Engineer: The target is a nucleotidyl transferase AbiEii/AbiGii toxin family protein from Planctomycetota: MSEPEEYLALKQLTDVLDDLKIDYAIGGSIASSLYGKVRFTQDADMMVTALGDKAEQLYNVLKESFYVSKEAMYQAISNRDSFNIIHLKSAFKIDIFVQKDDDFHRQVFLRRKKVKLDESIGHLFDIVSAEDIILLKLQWYQSAGCVSERQWSDVLGVLAVQSQILDMKYLRICSEKLALSDILQKAISESQTQRFL

The starting design is an 82-residue minibinder: NDAKERIKKVRKQVARLIAAGDIKNALKALKVGMYIGESQANFAKAKLKATSSKKEKKKNQDDIDFFESAYREFRKIYKALQ

Folding the sequences together gives this model.
């Protein structure tokens, strides 16, 4: 779980994004903890839509409270890649992923859920759906050479906890399109045996 | 934002906070420095792979060395304060 101070830092970012009308979706371990096995979260992962002409304004607002590399930010926008920002007061790190230009990532935004992450803050954050966090983490896991036990465990946790309500047809169709069918099936099988630990 | 200048500011801030006994905020400042060091080293590594220029390769290698050294410095102090 993130600390309240860290959720306040995240809210500071999302308020700026909302004011600039930049759509976002929080993913990573925050989303997998929401839907699956809760674990301590050191940072946040967030996808944002294409920034267009809003990039300079976003930078100028963010630099007052966050460390942000202007060069890394513009390179990430140009390449549809990622950059990080670090909340200076709390040391909370937020990894920002510029939306890929494909149907899957557009679908991730359309399927977002509004969720309260901390009762004391009361703010509703846009969060990736349970199915989409599984797919995103499997994509990441496979691209990293299938080595991150933490990412794998997050996926297994969501599969186990959400087993009765996940849209399995959606998962199978999307995993086929994303070339993730084999690794998804492995995760499903392992989530069924892992729940006794 | 000049990442090397921010590293220098973090060094000074950590020293002031430790001298004041403010260990909680010293740990936060160290985390900021470690994250900057890690992210900037990784950024420089990516640029090194993308360049064929001998001059640019040396520049990016020097940045990698600087930011990895800063990361190790801050991590050592961070562990000592916990």
């Amino acid at each position: 779980m993130s600390e309240p101070e860290e959720y306040l830092a995240l809210k500071q970012l999302t308020d700026v994004l909302d004011d600039l009308k930049i759509d976002y979706a929080i993913g990573g371990s925050i989303a997998s903890s929401l839907y699956g096995k809760v674990r301590f979260t050191q940072d946040a992962d967030m996808m944002v839509t294409a920034l267009g002409d809003k990039a300079e304004q976003l930078y100028n607002v963010l630099k007052e409270s966050f460390y942000v590399s202007k060069e890394a930010m513009y390179q990430a926008i140009s390449n549809r890649d990622s950059f990080n920002i670090i909340h200076l007061k709390s040391a909370f790190k937020i990894d920002i992923f510029v939306q890929k230009d494909d149907d899957f990532h557009r679908q991730v935004f359309l399927r977002r859920k509004k969720v309260k992450l901390d009762e004391s803050i009361g703010h509703l954050f846009d969060i990736v759906s349970a199915e989409d966090i599984i797919l995103l983490k499997l994509q990441w896991y496979q691209s990293a050479g299938c080595v991150s036990e933490r990412q794998w465990s997050d996926v297994l946790g969501v599969l186990a906890v959400q087993s009765q309500i996940l849209d399995m047809k959606y998962l199978r169709i999307c995993s086929e399109k994303l070339a993730l069918s084999d690794i998804l099936q492995k995760a499903i099988s392992e989530s069924q045996t892992q729940r006794f630990l | 934002n000049d990442a090397k200048e921010r590293i220098k500011k973090v060094r000074k801030q950590v020293a002031r906070l430790i001298a004041a006994g403010d260990i909680k905020n010293a740990l936060k400042a160290l985390k900021v420095g470690m994250y900057i060091g890690e992210s900037q080293a990784n950024f420089a590594k990516a640029k090194l792979k993308a360049t064929s220029s001998k001059k640019e390769k040396k520049k990016n290698q020097d940045d990698i060395d600087f930011f990895e050294s800063a990361y190790r410095e801050f991590r050592k102090i961070y562990k000592a304060l916990q």

How does it sit on the target?

Analyst: Mostly through helix 2. There, binder Lys31, Val32 and Tyr35 cover a strand surface formed by target Ile86, Ala91 and Lys93, with Leu88 alongside. Binder Ile36 and Gln40 meet Tyr67 in a target loop, and Phe43 rests on target Glu71. Binder Lys28 and Lys47 form salt bridges with target Glu5 and Glu71. From helix 1, Ala3 touches target Tyr67 and Arg6 touches target Leu88. All structures and outcomes here come from computation, not from experiment.

Engineer: What does the first trial, Y35L+I36V, do?

Analyst: It gives a predicted gain and becomes the baseline. Both helix 2 side chains shrink. Leu35 keeps the tyrosine's contacts with target Ile86 and Lys93 and adds Ala91, while Val36 stays against target Tyr67. Binder Arg6 and Gln40 now lean on that ring too, and Ser39 hydrogen-bonds to target Asn84, though Lys28 leaves target Ser90. Less bulk may let the helix settle closer, but this trial cannot divide the credit.

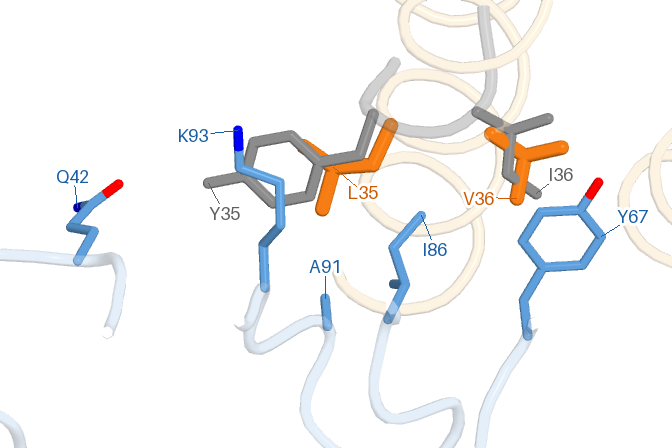
Y35L+I36V near target Tyr67, Ile86, Ala91 and Lys93, with old side chains gray, new ones orange and target residues blue. Here and below, any dashes link polar atoms that lie close in one sampled model; the discussion ignores those that don't recur across predictions.

Engineer: How about N1L+Q40F?

Analyst: Predicted binding is much weaker. In the baseline, Asn1 at the binder's tip touches target Tyr59, and Gln40 both hydrogen-bonds to and lies against target Tyr67. The variant has no reliable placement. Phenylalanine cannot make that hydrogen bond, which is one plausible cause, although either mutation could be responsible.

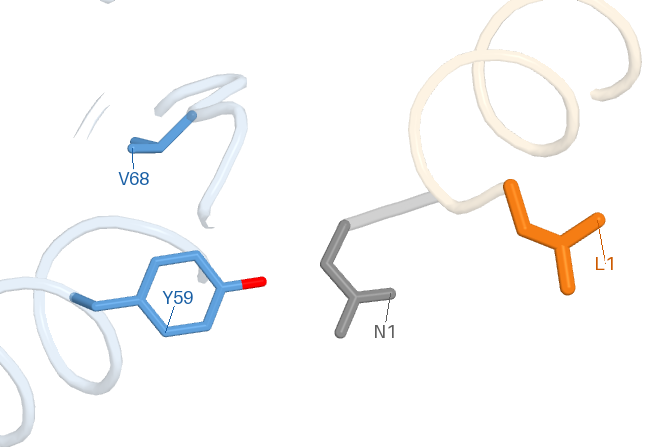
N1L laid onto the baseline pose, beside target Tyr59 and Val68.

Engineer: And F43Q, further along helix 2?

Analyst: That is a large predicted loss. Phe43 lies against Glu71, Ala72 and Gln75 on a target helix. Glutamine only grazes those residues and Ser69, and binder Gln40 loses its packing against target Tyr67. A flexible polar side chain seems a poor substitute for the ring's broad surface.

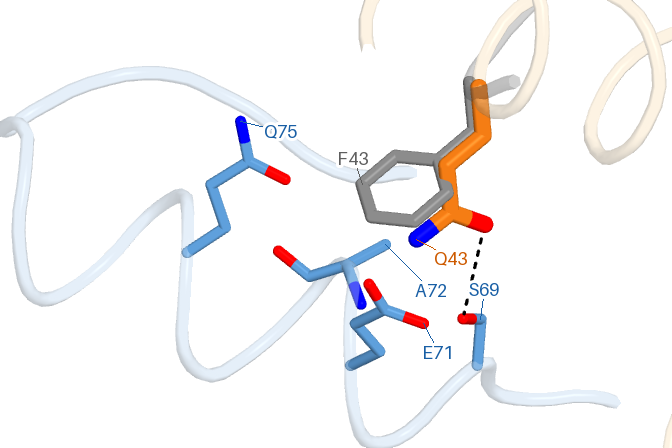
F43Q with target Ser69, Glu71, Ala72 and Gln75.

Engineer: What happens with K31V?

Analyst: Predicted binding weakens sharply. Lys31 on helix 2 touches target Ala91, and with valine no dependable binding arrangement emerges. Lysine has a long hydrocarbon stem beneath its charge, and valine may be too short to replace it. Valine is also less comfortable in a helix.

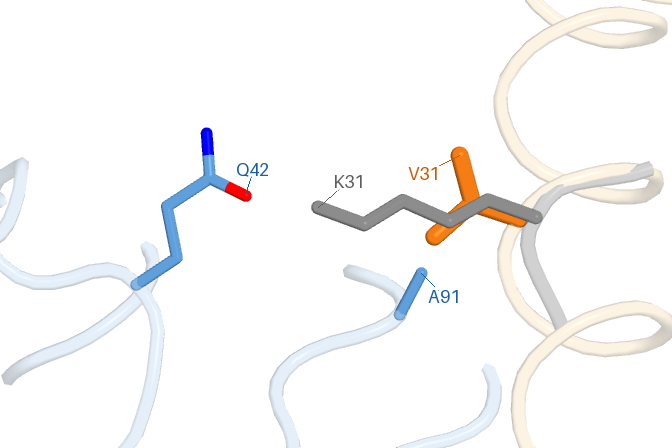
K31V superimposed on the baseline pose, near target Gln42 and Ala91.

Engineer: How does A3P+S39T fare?

Analyst: The pair brings a large predicted loss. Binder Ala3 sits against target Tyr67 and Ser39 bonds to target Asn84, but the variant's position is too uncertain to assign new contacts. Proline could alter the start of helix 1, or threonine's extra methyl could crowd the hydrogen bond. Their effects cannot be separated.

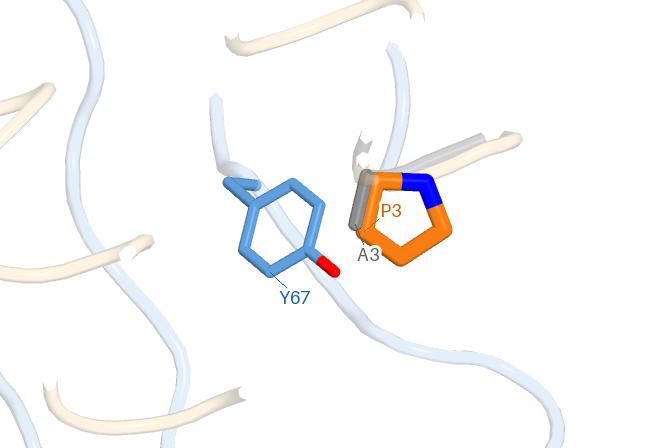
A3P laid onto the baseline pose, next to target Tyr67.

Engineer: What about R6Y+S39R?

Analyst: Binding is predicted to be far weaker. Arg6 on helix 1 spans target Tyr67 and Leu88, while Ser39 on helix 2 reaches target Asn84. With both replaced, the binder finds no convincing fit. A rigid ring may not follow arginine's path at position 6, and arginine may be too large for serine's space.

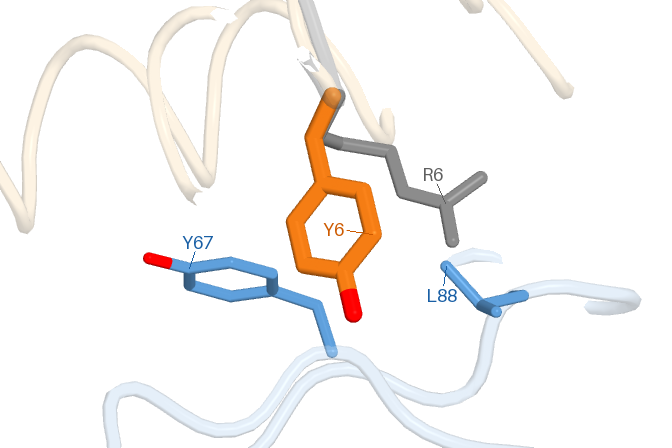
R6Y overlaid on the baseline pose, with target Tyr67 and Leu88.

Engineer: What does V32A do?

Analyst: It causes a large predicted loss. Val32 on helix 2 nestles among target Ile86, Leu88 and Ala91, and the alanine variant cannot be placed reliably. Removing two methyl groups probably leaves this hydrophobic patch underfilled.

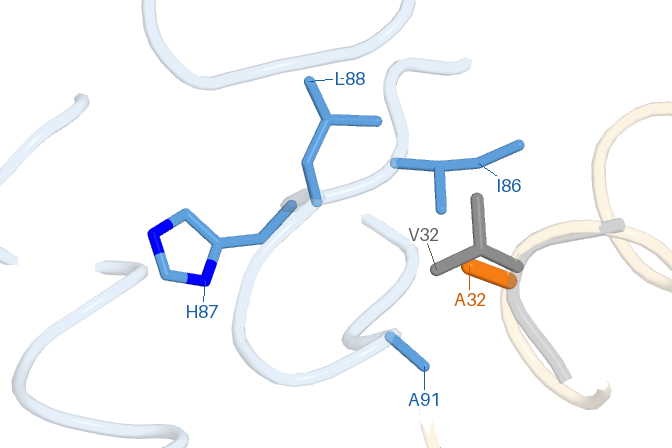
V32A laid onto the baseline pose, among target Ile86, His87, Leu88 and Ala91.

Engineer: And F43I?

Analyst: Predicted binding is much weaker. In place of the ring's packing on target Glu71, Ala72 and Gln75, isoleucine merely brushes Ser69 and Ala72, and the binder shifts. Its Leu35, Gln40 and Lys47 lose their packing with target Ala91, Tyr67 and Glu71, respectively. Together with F43Q, this suggests that the ring's size and shape matter, beyond hydrophobicity alone.

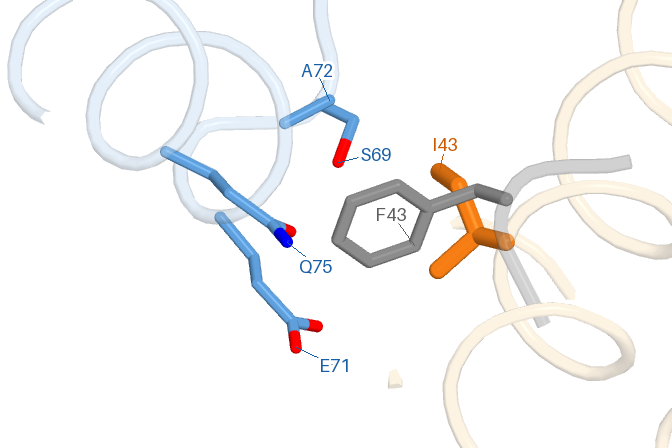
F43I with target Ser69, Glu71, Ala72 and Gln75.

Engineer: V36I restores the starting residue. How does that trial go?

Analyst: The predicted loss is large. Val36 touches target Tyr67, and one added carbon leaves the complex without a trustworthy pose. Valine therefore matters in this baseline, perhaps because space is tight. Isoleucine does contact that tyrosine in the starting design, so its effect appears to depend on the neighbor at binder position 35.

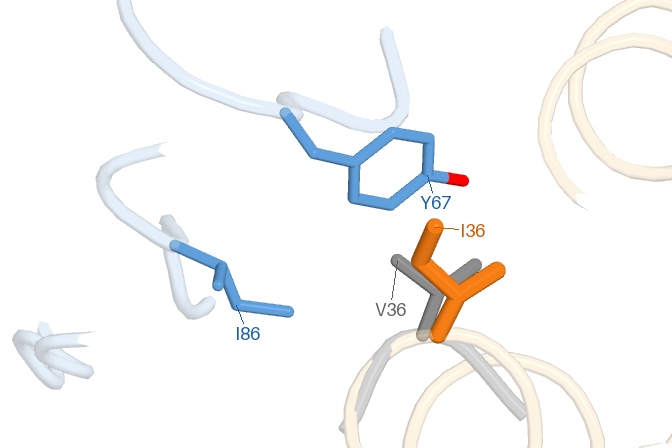
V36I superimposed on the baseline pose, near target Tyr67 and Ile86.

Engineer: What comes of A3V on helix 1?

Analyst: Much weaker predicted binding. Valine still touches target Tyr67, as alanine does, but binder Arg6 loses that ring and Leu35 loses target Ala91. The branched side chain may prop the binder away, preserving its own contact at the expense of others.

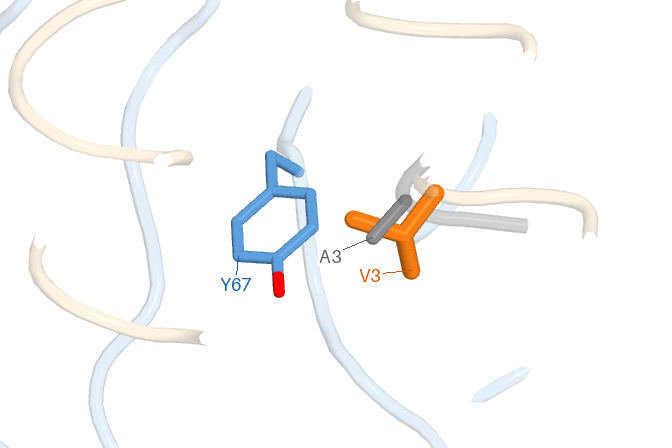
A3V beside target Tyr67.

Engineer: How about K28Y+L35W?

Analyst: Together they produce a large predicted loss. On the baseline's helix 2, Lys28 pairs with target Glu5, and Leu35 fits against target Ile86, Ala91 and Lys93. How the variant would sit is unclear. Tyrosine removes the salt bridge's positive charge and tryptophan adds considerable bulk, so either could be at fault.

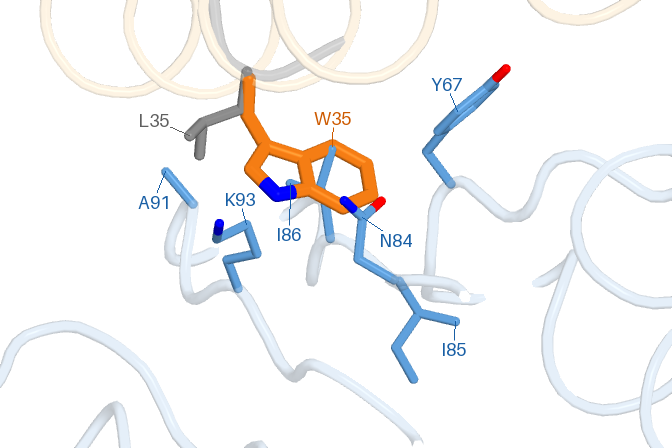
L35W laid onto the baseline pose, with nearby target residues including Ile86, Ala91 and Lys93.

Engineer: What is the result of K31F?

Analyst: Predicted binding becomes far weaker. No credible pose remains to show whether phenylalanine replaces lysine's contact with target Ala91. Since a small and a large hydrophobic residue both fare poorly, lysine's flexibility or charge may matter, though that contact alone does not explain the loss.

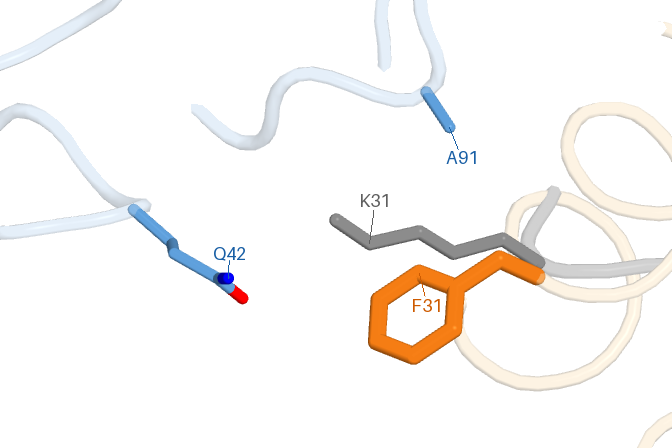
K31F overlaid on the baseline pose, near target Gln42 and Ala91.

Engineer: And V36W?

Analyst: A large predicted loss follows. Valine fits against target Tyr67, whereas the tryptophan variant has no well-defined placement. Its double ring probably needs more room than exists between helix 2 and the target.

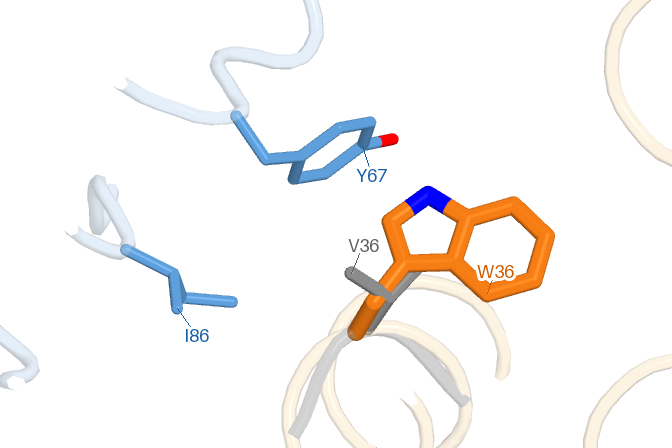
V36W laid onto the baseline pose, with target Tyr67 and Ile86.

Engineer: What does V36Y do at the same position?

Analyst: Here too, predicted binding is much weaker. Valine's contact with target Tyr67 gives way to an uncertain arrangement, with no evidence of ring stacking. Isoleucine, tryptophan and tyrosine are all larger than valine, which points to a size limit in this baseline.

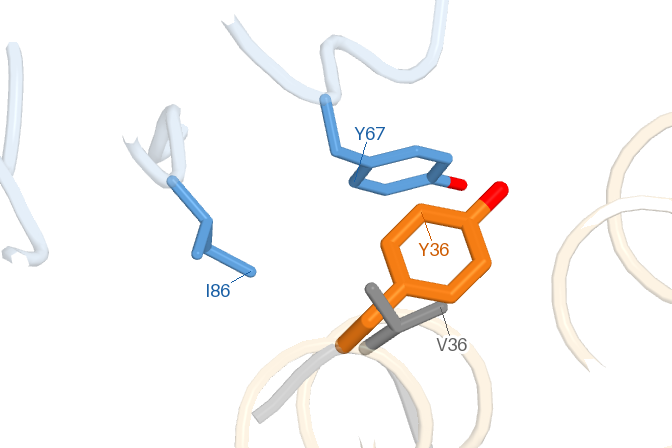
V36Y superimposed on the baseline pose, with target Tyr67 and Ile86.

Engineer: How does Q40D fare?

Analyst: Predicted binding is stronger, and the mutation joins the baseline. Like glutamine, aspartate on helix 2 hydrogen-bonds to target Tyr67 and rests against it. Binder Asp2 also gains a hydrogen bond to target Tyr59. A shorter, charged acceptor may hold the tyrosine more firmly, although the local contacts are of the same kinds as before.

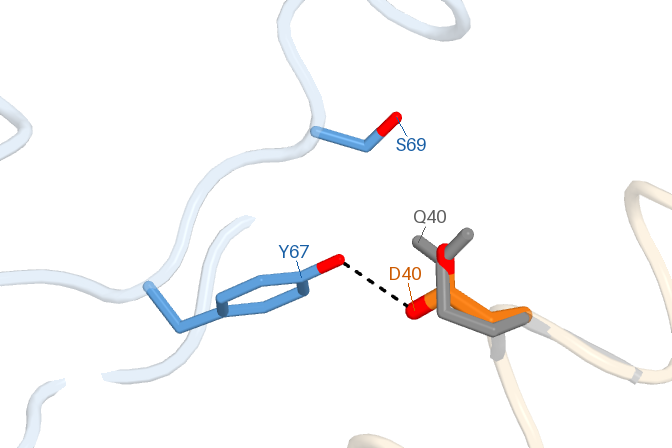
Q40D with target Tyr67 and Ser69.

Engineer: What about A3G?

Analyst: It yields a predicted gain over that new baseline and is kept. Alanine's packing on target Tyr67 is replaced by a backbone hydrogen bond from Gly3, and binder Asp2 adds a hydrogen bond to the backbone of target Lys70. Glycine usually costs helix stability, but here it may let the start of helix 1 approach more closely. That also fits the loss with bulkier valine.

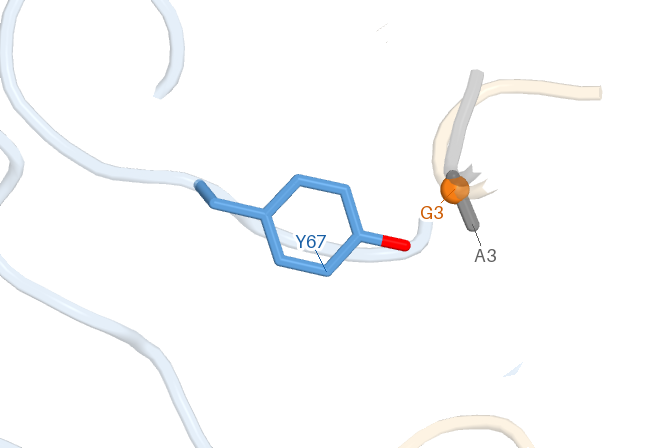
A3G beside target Tyr67.

Engineer: Which design is best overall?

Analyst: The one carrying A3G+Y35L+I36V+Q40D, with far stronger predicted binding than the start: NDGKERIKKVRKQVARLIAAGDIKNALKALKVGMLVGESDANFAKAKLKATSSKKEKKKNQDDIDFFESAYREFRKIYKALQ

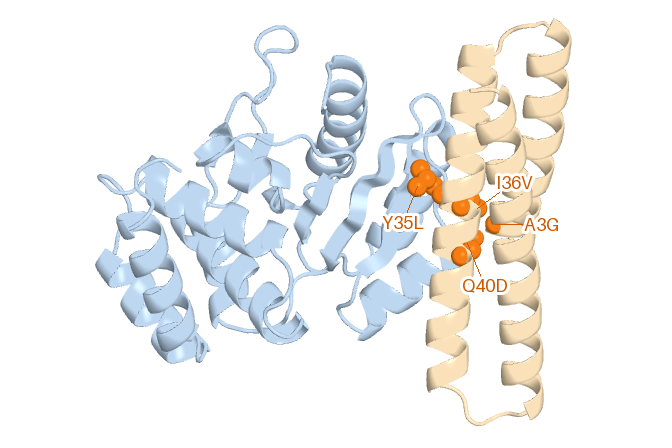
The whole final complex, with the target pale blue, the binder pale orange and side chains that differ from the start as orange spheres.

Engineer: So what does this target want from a binder?

Analyst: The predictions favor a close fit around target Tyr67, with glycine at binder position 3, arginine at 6, compact valine at 36 and a short hydrogen-bond acceptor, aspartate, at 40. They also favor medium-sized aliphatic side chains, binder Val32 and Leu35, over the patch formed by target Ile86, Leu88 and Ala91, with binder Lys31 alongside. An aromatic ring, binder Phe43, suits the target helix around Ala72.

Polar contacts complete the modelled interface: binder Asp2 with target Tyr59 and Lys70, binder Ser39 with target Asn84, and binder Lys28 and Lys47 with target Glu5 and Glu71. No trial isolates these, or binder Arg6 and Leu35, so their individual importance is less certain.

The predictions argue against adding bulk at binder positions 3 and 36, trimming Val32, making Lys31 hydrophobic, or giving up the ring at 43.